# Shaping an antibody Fv against Yersinia pestis TusC

The starting design is an antibody Fv that sits across helices and neighbouring loops of its target, the protein TusC from Yersinia pestis.

Target sequence: MARKRIAFIFTQGPHGSSAGREGLDALLATSALSEDIGVFFISDGVLQLLPQQQPEKILARNYIATFGVLPLYDVENCYLCERSLQQRGLSKMADWILDVTVLSPADLRRELGTYDVVLTF

Starting design: VH: QVQLVQSGAEVKKPGASVKVSCKAFGYGSDERVAHWVRQAPGQGLEWVGWIIFNTLRTNYAQKFQGRVTMTRDTSISTAYMELSRLRSDDTAVYYCARKLRGEKKQAIWGQGTMVTVSS VL: DIQMTQSPSSVSASVGDRVTIACRASESTGFFLNWYQQRPGKAPQLLIYAASNLKSGVPSRFSGSGSGTDFTLTINSLQPEDFATYYCQQLNYEQWTFGGGTKLEIK

Computed backbone of the complex, before any changes:
Amino acid sequence: MARKRIAFIFTQGPHGSSAGREGLDALLATSALSEDIGVFFISDGVLQLLPQQQPEKILARNYIATFGVLPLYDVENCYLCERSLQQRGLSKMADWILDVTVLSPADLRRELGTYDVVLTF
Amino acid sequence: QVQLVQSGAEVKKPGASVKVSCKAFGYGSDERVAHWVRQAPGQGLEWVGWIIFNTLRTNYAQKFQGRVTMTRDTSISTAYMELSRLRSDDTAVYYCARKLRGEKKQAIWGQGTMVTVSS
Amino acid sequence: DIQMTQSPSSVSASVGDRVTIACRASESTGFFLNWYQQRPGKAPQLLIYAASNLKSGVPSRFSGSGSGTDFTLTINSLQPEDFATYYCQQLNYEQWTFGGGTKLEIK
Repeated sequence: MARKRIAFIFTQGPHGSSAGREGLDALLATSALSEDIGVFFISDGVLQLLPQQQPEKILARNYIATFGVLPLYDVENCYLCERSLQQRGLSKMADWILDVTVLSPADLRRELGTYDVVLTF
Repeated sequence: QVQLVQSGAEVKKPGASVKVSCKAFGYGSDERVAHWVRQAPGQGLEWVGWIIFNTLRTNYAQKFQGRVTMTRDTSISTAYMELSRLRSDDTAVYYCARKLRGEKKQAIWGQGTMVTVSS
Repeated sequence: DIQMTQSPSSVSASVGDRVTIACRASESTGFFLNWYQQRPGKAPQLLIYAASNLKSGVPSRFSGSGSGTDFTLTINSLQPEDFATYYCQQLNYEQWTFGGGTKLEIK
């Protein structure tokens, strides 16, 4: 039985935008019905995985910690763009709230190419 | 096939602590997540909390905040739950449950550990 | 925190009967709703995930329906092995909540 592979790309940071929250809601809803999900953090999206300092000022809940619950939903294919980290002065060994695989832009493109459906937030 | 084996029954006095272990045996023992659920005699299921093994993140039900600590030892594929300042209403069977990576979405449950708190 | 209300708390029924168990969430859970069966002295076993999907090996006489806040478990043509306690469980972003349970007893 063929299953659709669904990619979620997060491009925006946690401050000043609800895209991260909206994308996470869609991702979790999809995980209830699909087992083949990939999650990609690129550009400002890499900031979603830093520990939250003032969660009440961003949203009603701390959804940076909510990304940290993806293993509970069997979402394990999580990727972080190395170049996006370099451009923001972040170490790939930072204390991320989620266990991620750091990939070069070329490797991210290759991995993304294995997905049938791509949603960007 | 993965099996979860929990530590044996415990009898404790009020004010003591208990540490329950949950060891995984078999293929597919990815070190991902352990959940703890308890059931008092004749009562329903009550979620205690979870631990994510790789990040050591935990989340505890509010009624257990400050009294429960969940840990793990990946070298022996074992999750732990420690409950302190025990009360008689902590008497329950404590279950661990782990979800395997993959398509089946099946939680594997341990056999349960009876913890009795009495004077 | 999401509260789960399960009804009825008990049902008395005969082999061959159809039984429906309801579960209501205080807030929408979308499709994040599981059903478990627990036999006396045993750990709970998953029957249905994502509101309506039967776990592999579960007999087709079990079915689940609903979304959002209102969910049902239906057992068609009860068998002797179906007399057990049934629990719904919601899964939100960070916490799990079980319903109070429904004890299904032989009449």

All structures and effects on binding described here are computed predictions, with no experiment behind them. Binder residues carry H: or L: for the heavy or light chain, and target residues have no prefix. Numbering runs sequentially along each chain rather than by an antibody scheme.

At the centre, H:Val33, H:Trp50 and H:Ile52 cover the helical residues Pro71 and Leu72, while L:Phe32 lies against Leu28, Ala32 and Tyr73. An acidic loop runs alongside: Asp74 forms salt bridges with H:Arg32, H:Lys99 and H:Lys105, and Glu76 with H:Arg32 and H:Arg101. Further out, H:Asn54 hydrogen-bonds to Asp99.

Each mutant is built from the incumbent, the best design so far, and ranked against it. Replacements are carried forward only when the mutant becomes the incumbent.

## Heavy-chain loops around Asp74 and Glu76

The first mutant combines H:R57Q, H:K99W and H:G102Y, and ranks far worse. In the incumbent, H:Arg57 rests on Gly68, and H:Lys99 pairs with Asp74 while hydrogen-bonding to the Leu72 backbone. The mutant cannot be placed reliably on the target. Exchanging that lysine for a bulky, neutral ring is a plausible cause, though it is not tested alone.

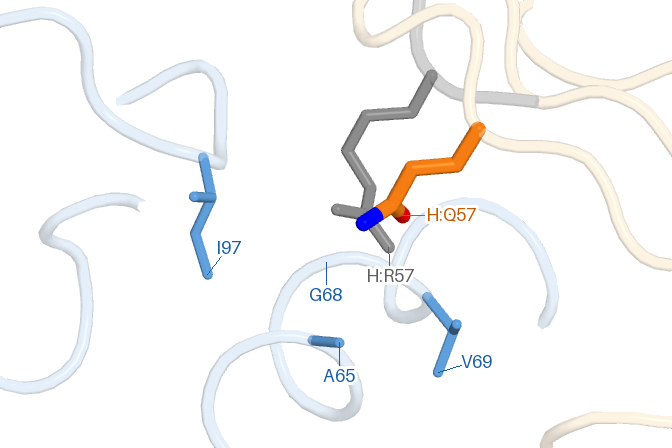
H:R57Q near Ala65, Gly68, Val69 and Ile97, with the old side chain in gray, the new one in orange and target residues in blue. Only one of the repeated predictions is pictured each time, with dashes for its possible hydrogen bonds; the text counts only contacts that most of the models share.

By itself, H:G102Y ranks about the same. Neither glycine nor tyrosine at this CDR-H3 position holds a contact with the target. The preceding drop therefore probably involves the other replacements.

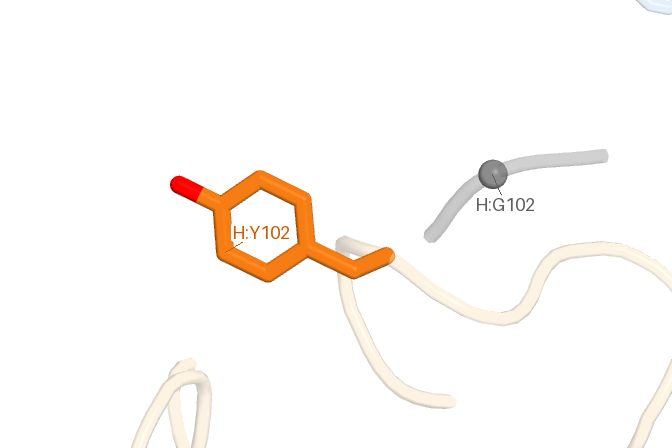
H:G102Y, with no target residue near enough to be drawn.

H:R32Y also leaves the ranking essentially unchanged. The CDR-H1 arginine bridges to Asp74 and Glu76 and hydrogen-bonds to the Pro71 backbone. Tyrosine instead lies against Pro71 and Glu76 and hydrogen-bonds to the latter, which may compensate for the missing charge.

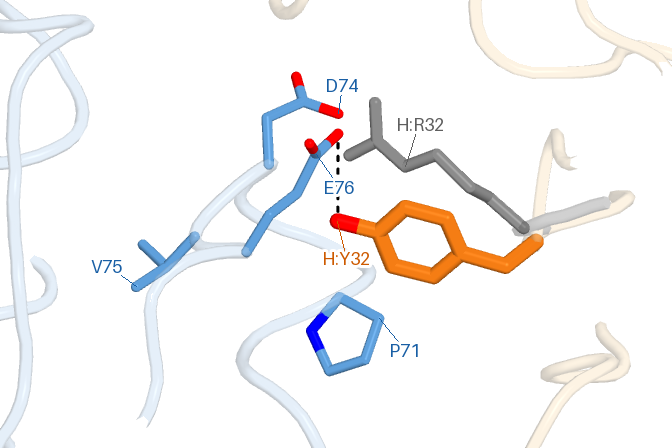
H:R32Y beside Pro71, Asp74, Val75 and Glu76.

## Light-chain loops around Tyr73

With L:F32M, the mutant ranks about level with the incumbent. Methionine in CDR-L1 keeps the ring's contacts with Ala32 and Tyr73 but gives up Leu28, so an aromatic side chain appears optional here.

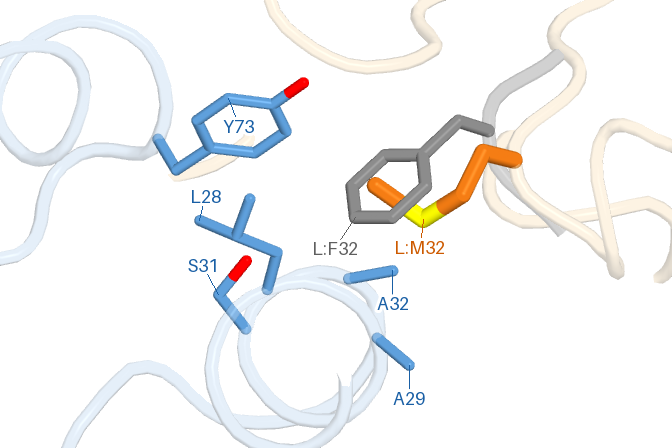
L:F32M facing Leu28, Ala32 and Tyr73.

L:Y93K makes little difference to the ranking. The CDR-L3 tyrosine leans on Arg61 and hydrogen-bonds through its backbone to Tyr73, whereas lysine only grazes Tyr73. New heavy-chain packing on Val69, Asp74 and Ile97 may offset the loss.

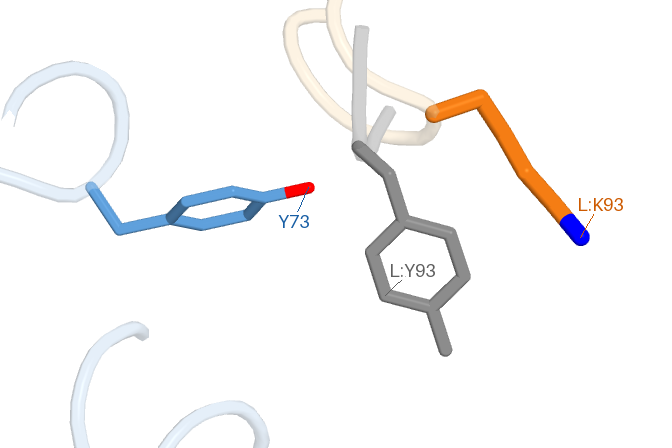
L:Y93K near Tyr73, with the old binder overlaid on the new pose.

## The Leu72 patch and its surroundings

Together, H:R32L, H:W50F and H:K104Y rank far worse. They remove the arginine's salt bridges, shrink the ring covering Leu72 and replace a lysine that just reaches Glu35. No dependable pose emerges. Since tyrosine is tolerated at H:32, losing that charge alone is an unlikely explanation.

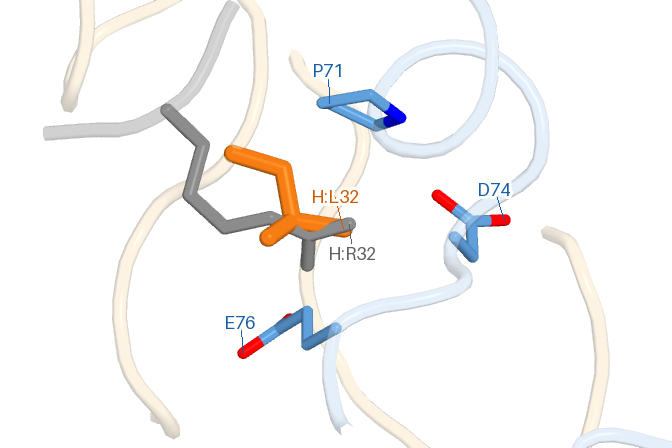
H:R32L with Pro71, Asp74 and Glu76.

The mutant carrying H:K99H, L:Y49F and L:Y93W ranks worse. Histidine preserves the hydrogen bond to the Leu72 backbone but lacks the Asp74 salt bridge, as expected of a shorter, mostly neutral side chain. Framework residue L:Phe49 gains Ala32, and L:Trp93 meets Asn62 and Tyr63 instead of Arg61. The missing bridge is a reasonable suspect, although the ring replacements may contribute.

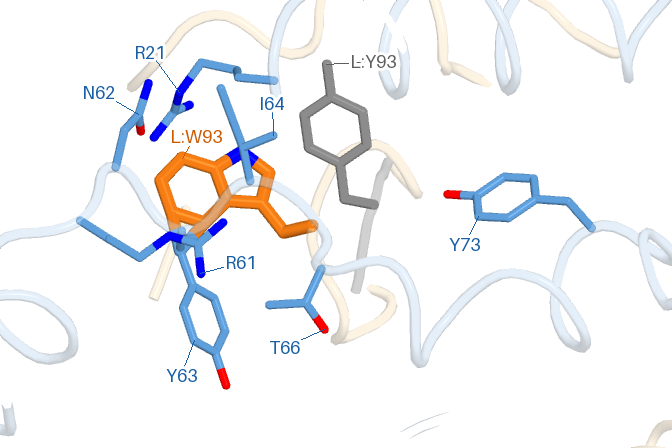
L:Y93W among Arg61, Asn62, Tyr63 and Tyr73.

H:E103S ranks on a par with the incumbent. The glutamate has no lasting target contact, and serine merely brushes Asp74. Removing a negative charge near the acidic loop brings no evident benefit at this position.

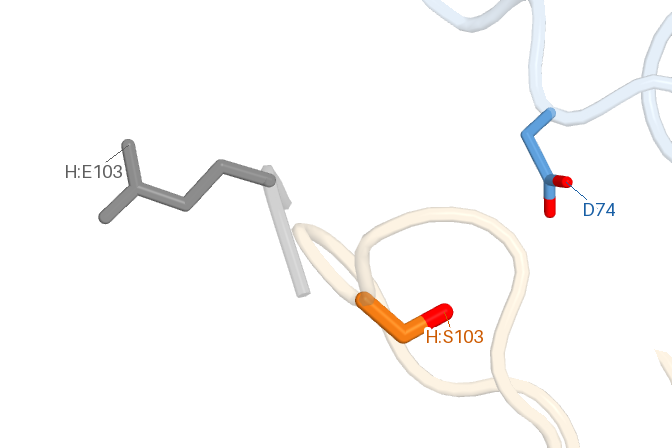
H:E103S near Asp74, with the old binder overlaid on the new pose.

Combining H:W50M, L:F32I, L:A50F and L:Y93E gives a far worse ranking. The rings that meet Leu72, Tyr73 and Arg61 all disappear, while a large ring replaces an alanine close to Ala32 and Leu33. The resulting pose is too uncertain to interpret. Both mutants that replace H:Trp50 fare this way, suggesting that its broad indole matters without proving it.

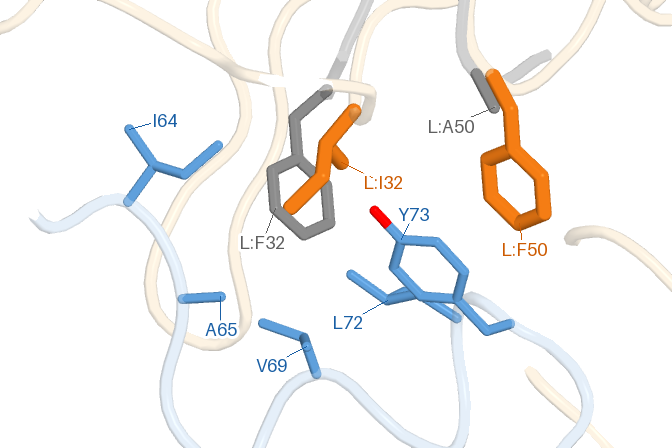
L:F32I and L:A50F with Ile64, Val69, Leu72 and Tyr73, the old binder overlaid on the new pose.

## CDR-H2 and CDR-L3

A mutant with H:R57L, L:F32K and L:N92V ranks about the same. The Fv shifts: H:Leu57 meets Pro55 rather than Gly68, and L:Lys32 lies along Ser31 and Ala32, hydrogen-bonding to the Ser31 backbone. The bonds from L:92 to Tyr73 and from H:Asn54 to Asp99 vanish. Fresh packing on Ile64, Val69 and Ile97 may balance these losses.

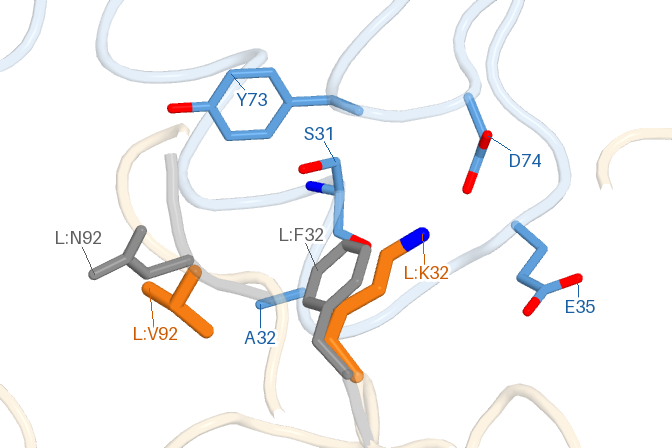
L:F32K and L:N92V with Ser31, Ala32 and Tyr73, the old binder overlaid on the new pose.

The set H:R57I, H:E103A, L:N92Y and L:E94S ranks worse. H:Ile57 trades Gly68 for Ile97, and H:Ala103 stays clear of the target. L:Tyr92 keeps its backbone bond to Tyr73 and adds packing on Ile64, while L:Ser94 exchanges Val69 for its own backbone bond to Tyr73. These contacts do not explain the decline.

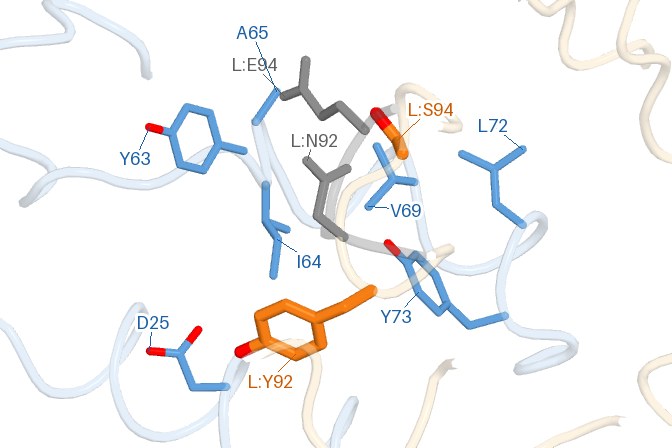
L:E94S and L:N92Y around Tyr63, Ile64, Val69 and Tyr73.

With H:G28T, H:N54K and L:L91F, the mutant ranks slightly better and becomes the incumbent. Where L:Leu91 scarcely reaches Tyr73, phenylalanine packs against both Leu72 and Tyr73, extending the hydrophobic centre. H:Lys54 loses the asparagine's hydrogen bond but lays a positive side chain against Asp99. H:28 stays out of steady contact. Either the ring or the charge could supply the small gain.

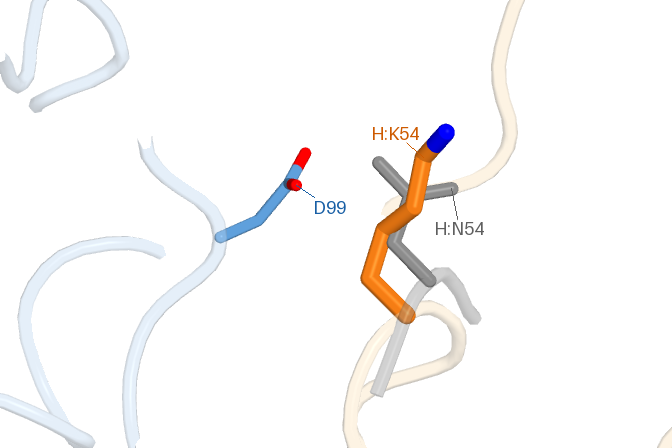
H:N54K next to Asp99.

The single replacement L:E94L ranks better and is carried forward. Glutamate had rested on the nonpolar Val69, yet leucine makes no steady contact in this model, so direct packing does not explain the gain. One possibility is relief from holding a charge against a hydrophobic surface, although serine also removes that charge, in a combination that ranks worse. Elsewhere, H:Arg32 leaves Asp74, packing on Pro71 and bonding to the Val75 backbone, and H:Thr55 meets Ile97.

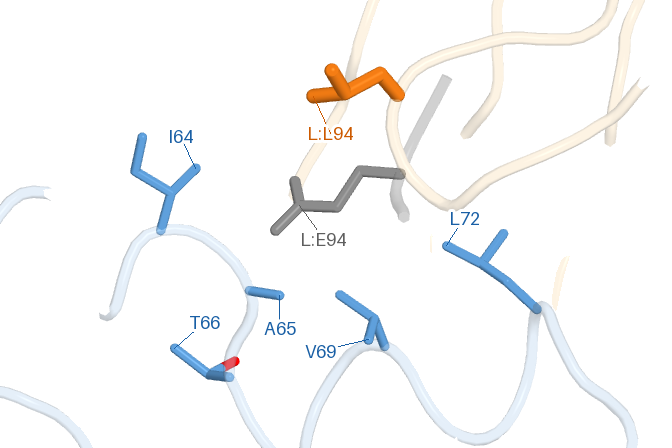
L:E94L near Ile64, Thr66, Val69 and Leu72.

## The Ala32 helix and the interface rim

Introducing H:R32F, L:F32E, L:N92V and L:Y93G makes the design rank worse. H:Phe32 loses the arginine's hold on Pro71, Val75 and Glu76, and L:Glu32 only skims Ala29, Ala32 and Tyr73, where the ring had packed. L:92 and L:93 contribute little before or after. The pose moves, bringing H:Glu31 close to Glu76 and Asp99, so repulsion may compound the lost contacts.

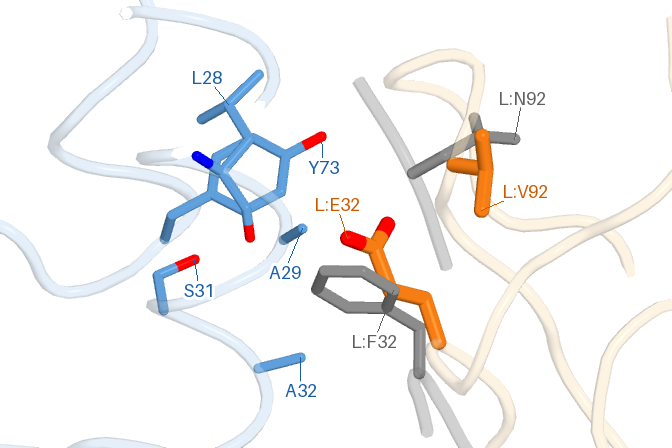
L:F32E and L:N92V opposite Leu28, Ala29, Ala32 and Tyr73.

H:L100F, L:T29I and L:F32E together rank about even with the incumbent. H:100 touches Glu76 lightly with either side chain, and L:29 remains disengaged. L:Glu32 again gives up the ring's packing, while contacts appear elsewhere with Glu35, Ala65 and Glu76. This glutamate alone is therefore unlikely to explain the previous decline.

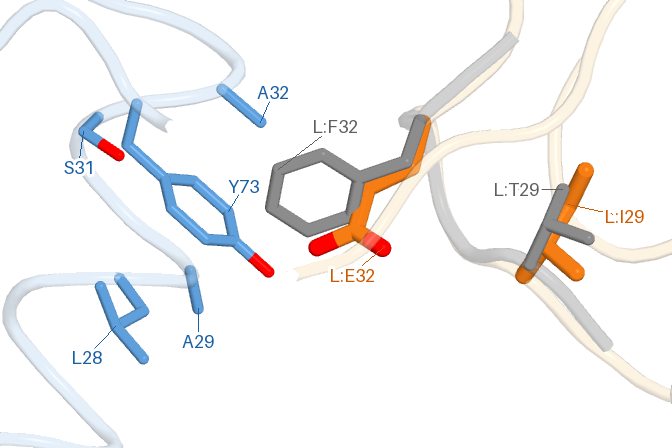
L:F32E and L:T29I with Leu28, Ala29, Ala32 and Tyr73.

The combination of H:R32K, H:I52M, H:R101G and H:K105Y ranks far worse. In the incumbent, H:Lys105 lies against Glu35 and hydrogen-bonds to the backbone of Ser31 and Ser34. Tyrosine engages Ser31, Ala32, Tyr73 and Asp74 instead. H:Lys32 bridges to Asp74 and Glu76, H:Met52 spreads over Val69, Pro71 and Leu72, and H:Gly101 drops the arginine's faint contacts. However, the Fv shifts, H:Val33 leaves Pro71, and H:Asp30 approaches the like-charged Glu76. Attractive local contacts apparently fail to compensate for the altered fit.

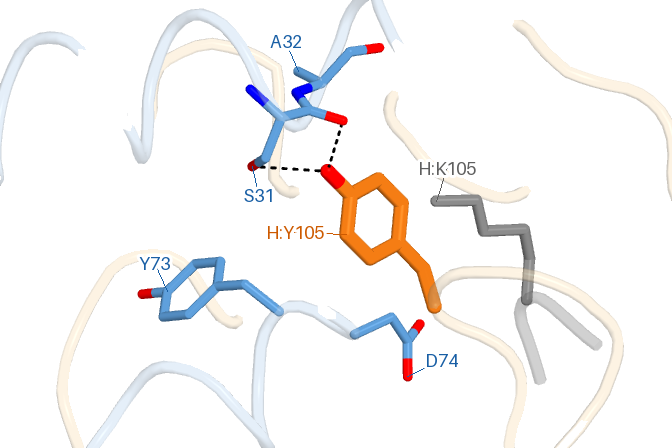
H:K105Y among Ser31, Ala32, Tyr73 and Asp74, with the old binder overlaid on the new pose.

A mutant bearing H:K54N, H:K105A, L:F32Q and L:N92V likewise ranks far worse. H:Asn54 lacks the salt bridge that lysine now makes with Asp99, and H:Ala105 retains none of its predecessor's contacts. L:Gln32 touches Ala29 and hydrogen-bonds to Tyr73, which L:Val92 just reaches. Again the pose moves and H:Val33 leaves Pro71. The shared loss of H:Lys105 suggests that it helps orient the Fv, though neither mutant isolates it.

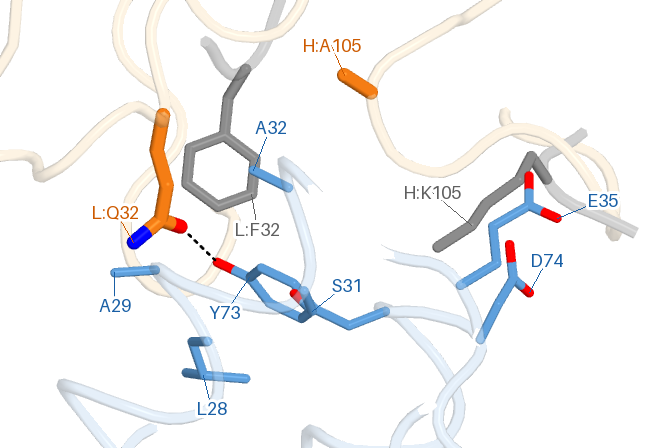
L:F32Q and H:K105A around Ala29, Ser31, Glu35 and Tyr73.

With H:D30T, H:R57N, H:L100F and H:A107P, the mutant ranks better and takes over as incumbent. H:Asp30 had sat close to Asp99, and neutral threonine removes that like-charge pairing. H:Asn57 gives up glancing contacts with Ile64, Thr66 and Val69, H:Phe100 still grazes Glu76, and H:Pro107 stays off the target. Reduced repulsion is a plausible explanation, but proline might also restrain CDR-H3, and the contributions cannot be separated.

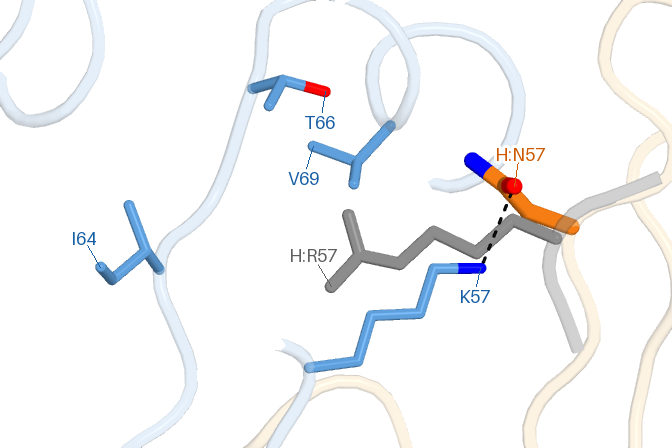
H:R57N near target residues Lys57, Ile64, Thr66 and Val69.

## The interface as a whole

This incumbent is the best design overall and ranks far better than the start. It carries H:G28T, H:D30T, H:N54K, H:R57N, H:L100F, H:A107P, L:L91F and L:E94L.

Final design: VH: QVQLVQSGAEVKKPGASVKVSCKAFGYTSTERVAHWVRQAPGQGLEWVGWIIFKTLNTNYAQKFQGRVTMTRDTSISTAYMELSRLRSDDTAVYYCARKFRGEKKQPIWGQGTMVTVSS VL: DIQMTQSPSSVSASVGDRVTIACRASESTGFFLNWYQQRPGKAPQLLIYAASNLKSGVPSRFSGSGSGTDFTLTINSLQPEDFATYYCQQFNYLQWTFGGGTKLEIK

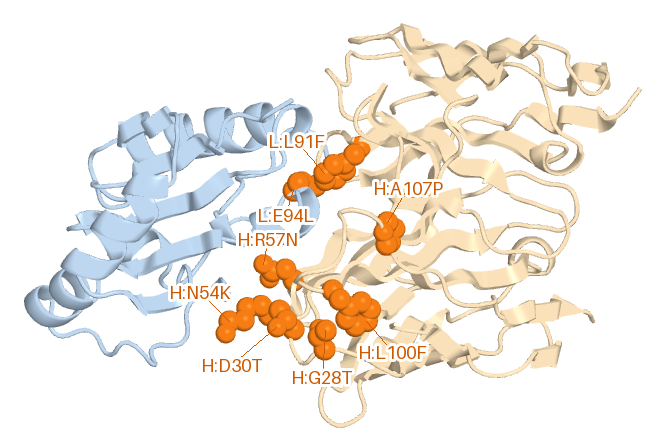
The final complex, with TusC in pale blue, the binder in pale orange and side chains that differ from the start as orange spheres.

The predictions favor a hydrophobic centre over Pro71, Leu72 and Tyr73, supplied by H:Val33, H:Trp50, H:Ile52 and L:Phe91. At L:94 they prefer leucine to glutamate, the only gain traced to a single replacement, and in the final model that leucine packs against Tyr63, Val69 and Tyr73.

Around this centre, they favor basic side chains facing the target's acids: H:Lys99 at Asp74, H:Lys105 at Glu35, H:Lys54 at Asp99, and H:Arg32 and H:Arg101 at Glu76. There is some latitude, since H:32 accepts tyrosine, and L:32, L:93, H:102 and H:103 each tolerate a quite different side chain.

For predicted binding, the features to avoid are acidic residues near Glu76 or Asp99 and the loss of H:Trp50, H:Lys99 or H:Lys105. Every mutant that replaces one of these three ranks worse or far worse, although always alongside other replacements.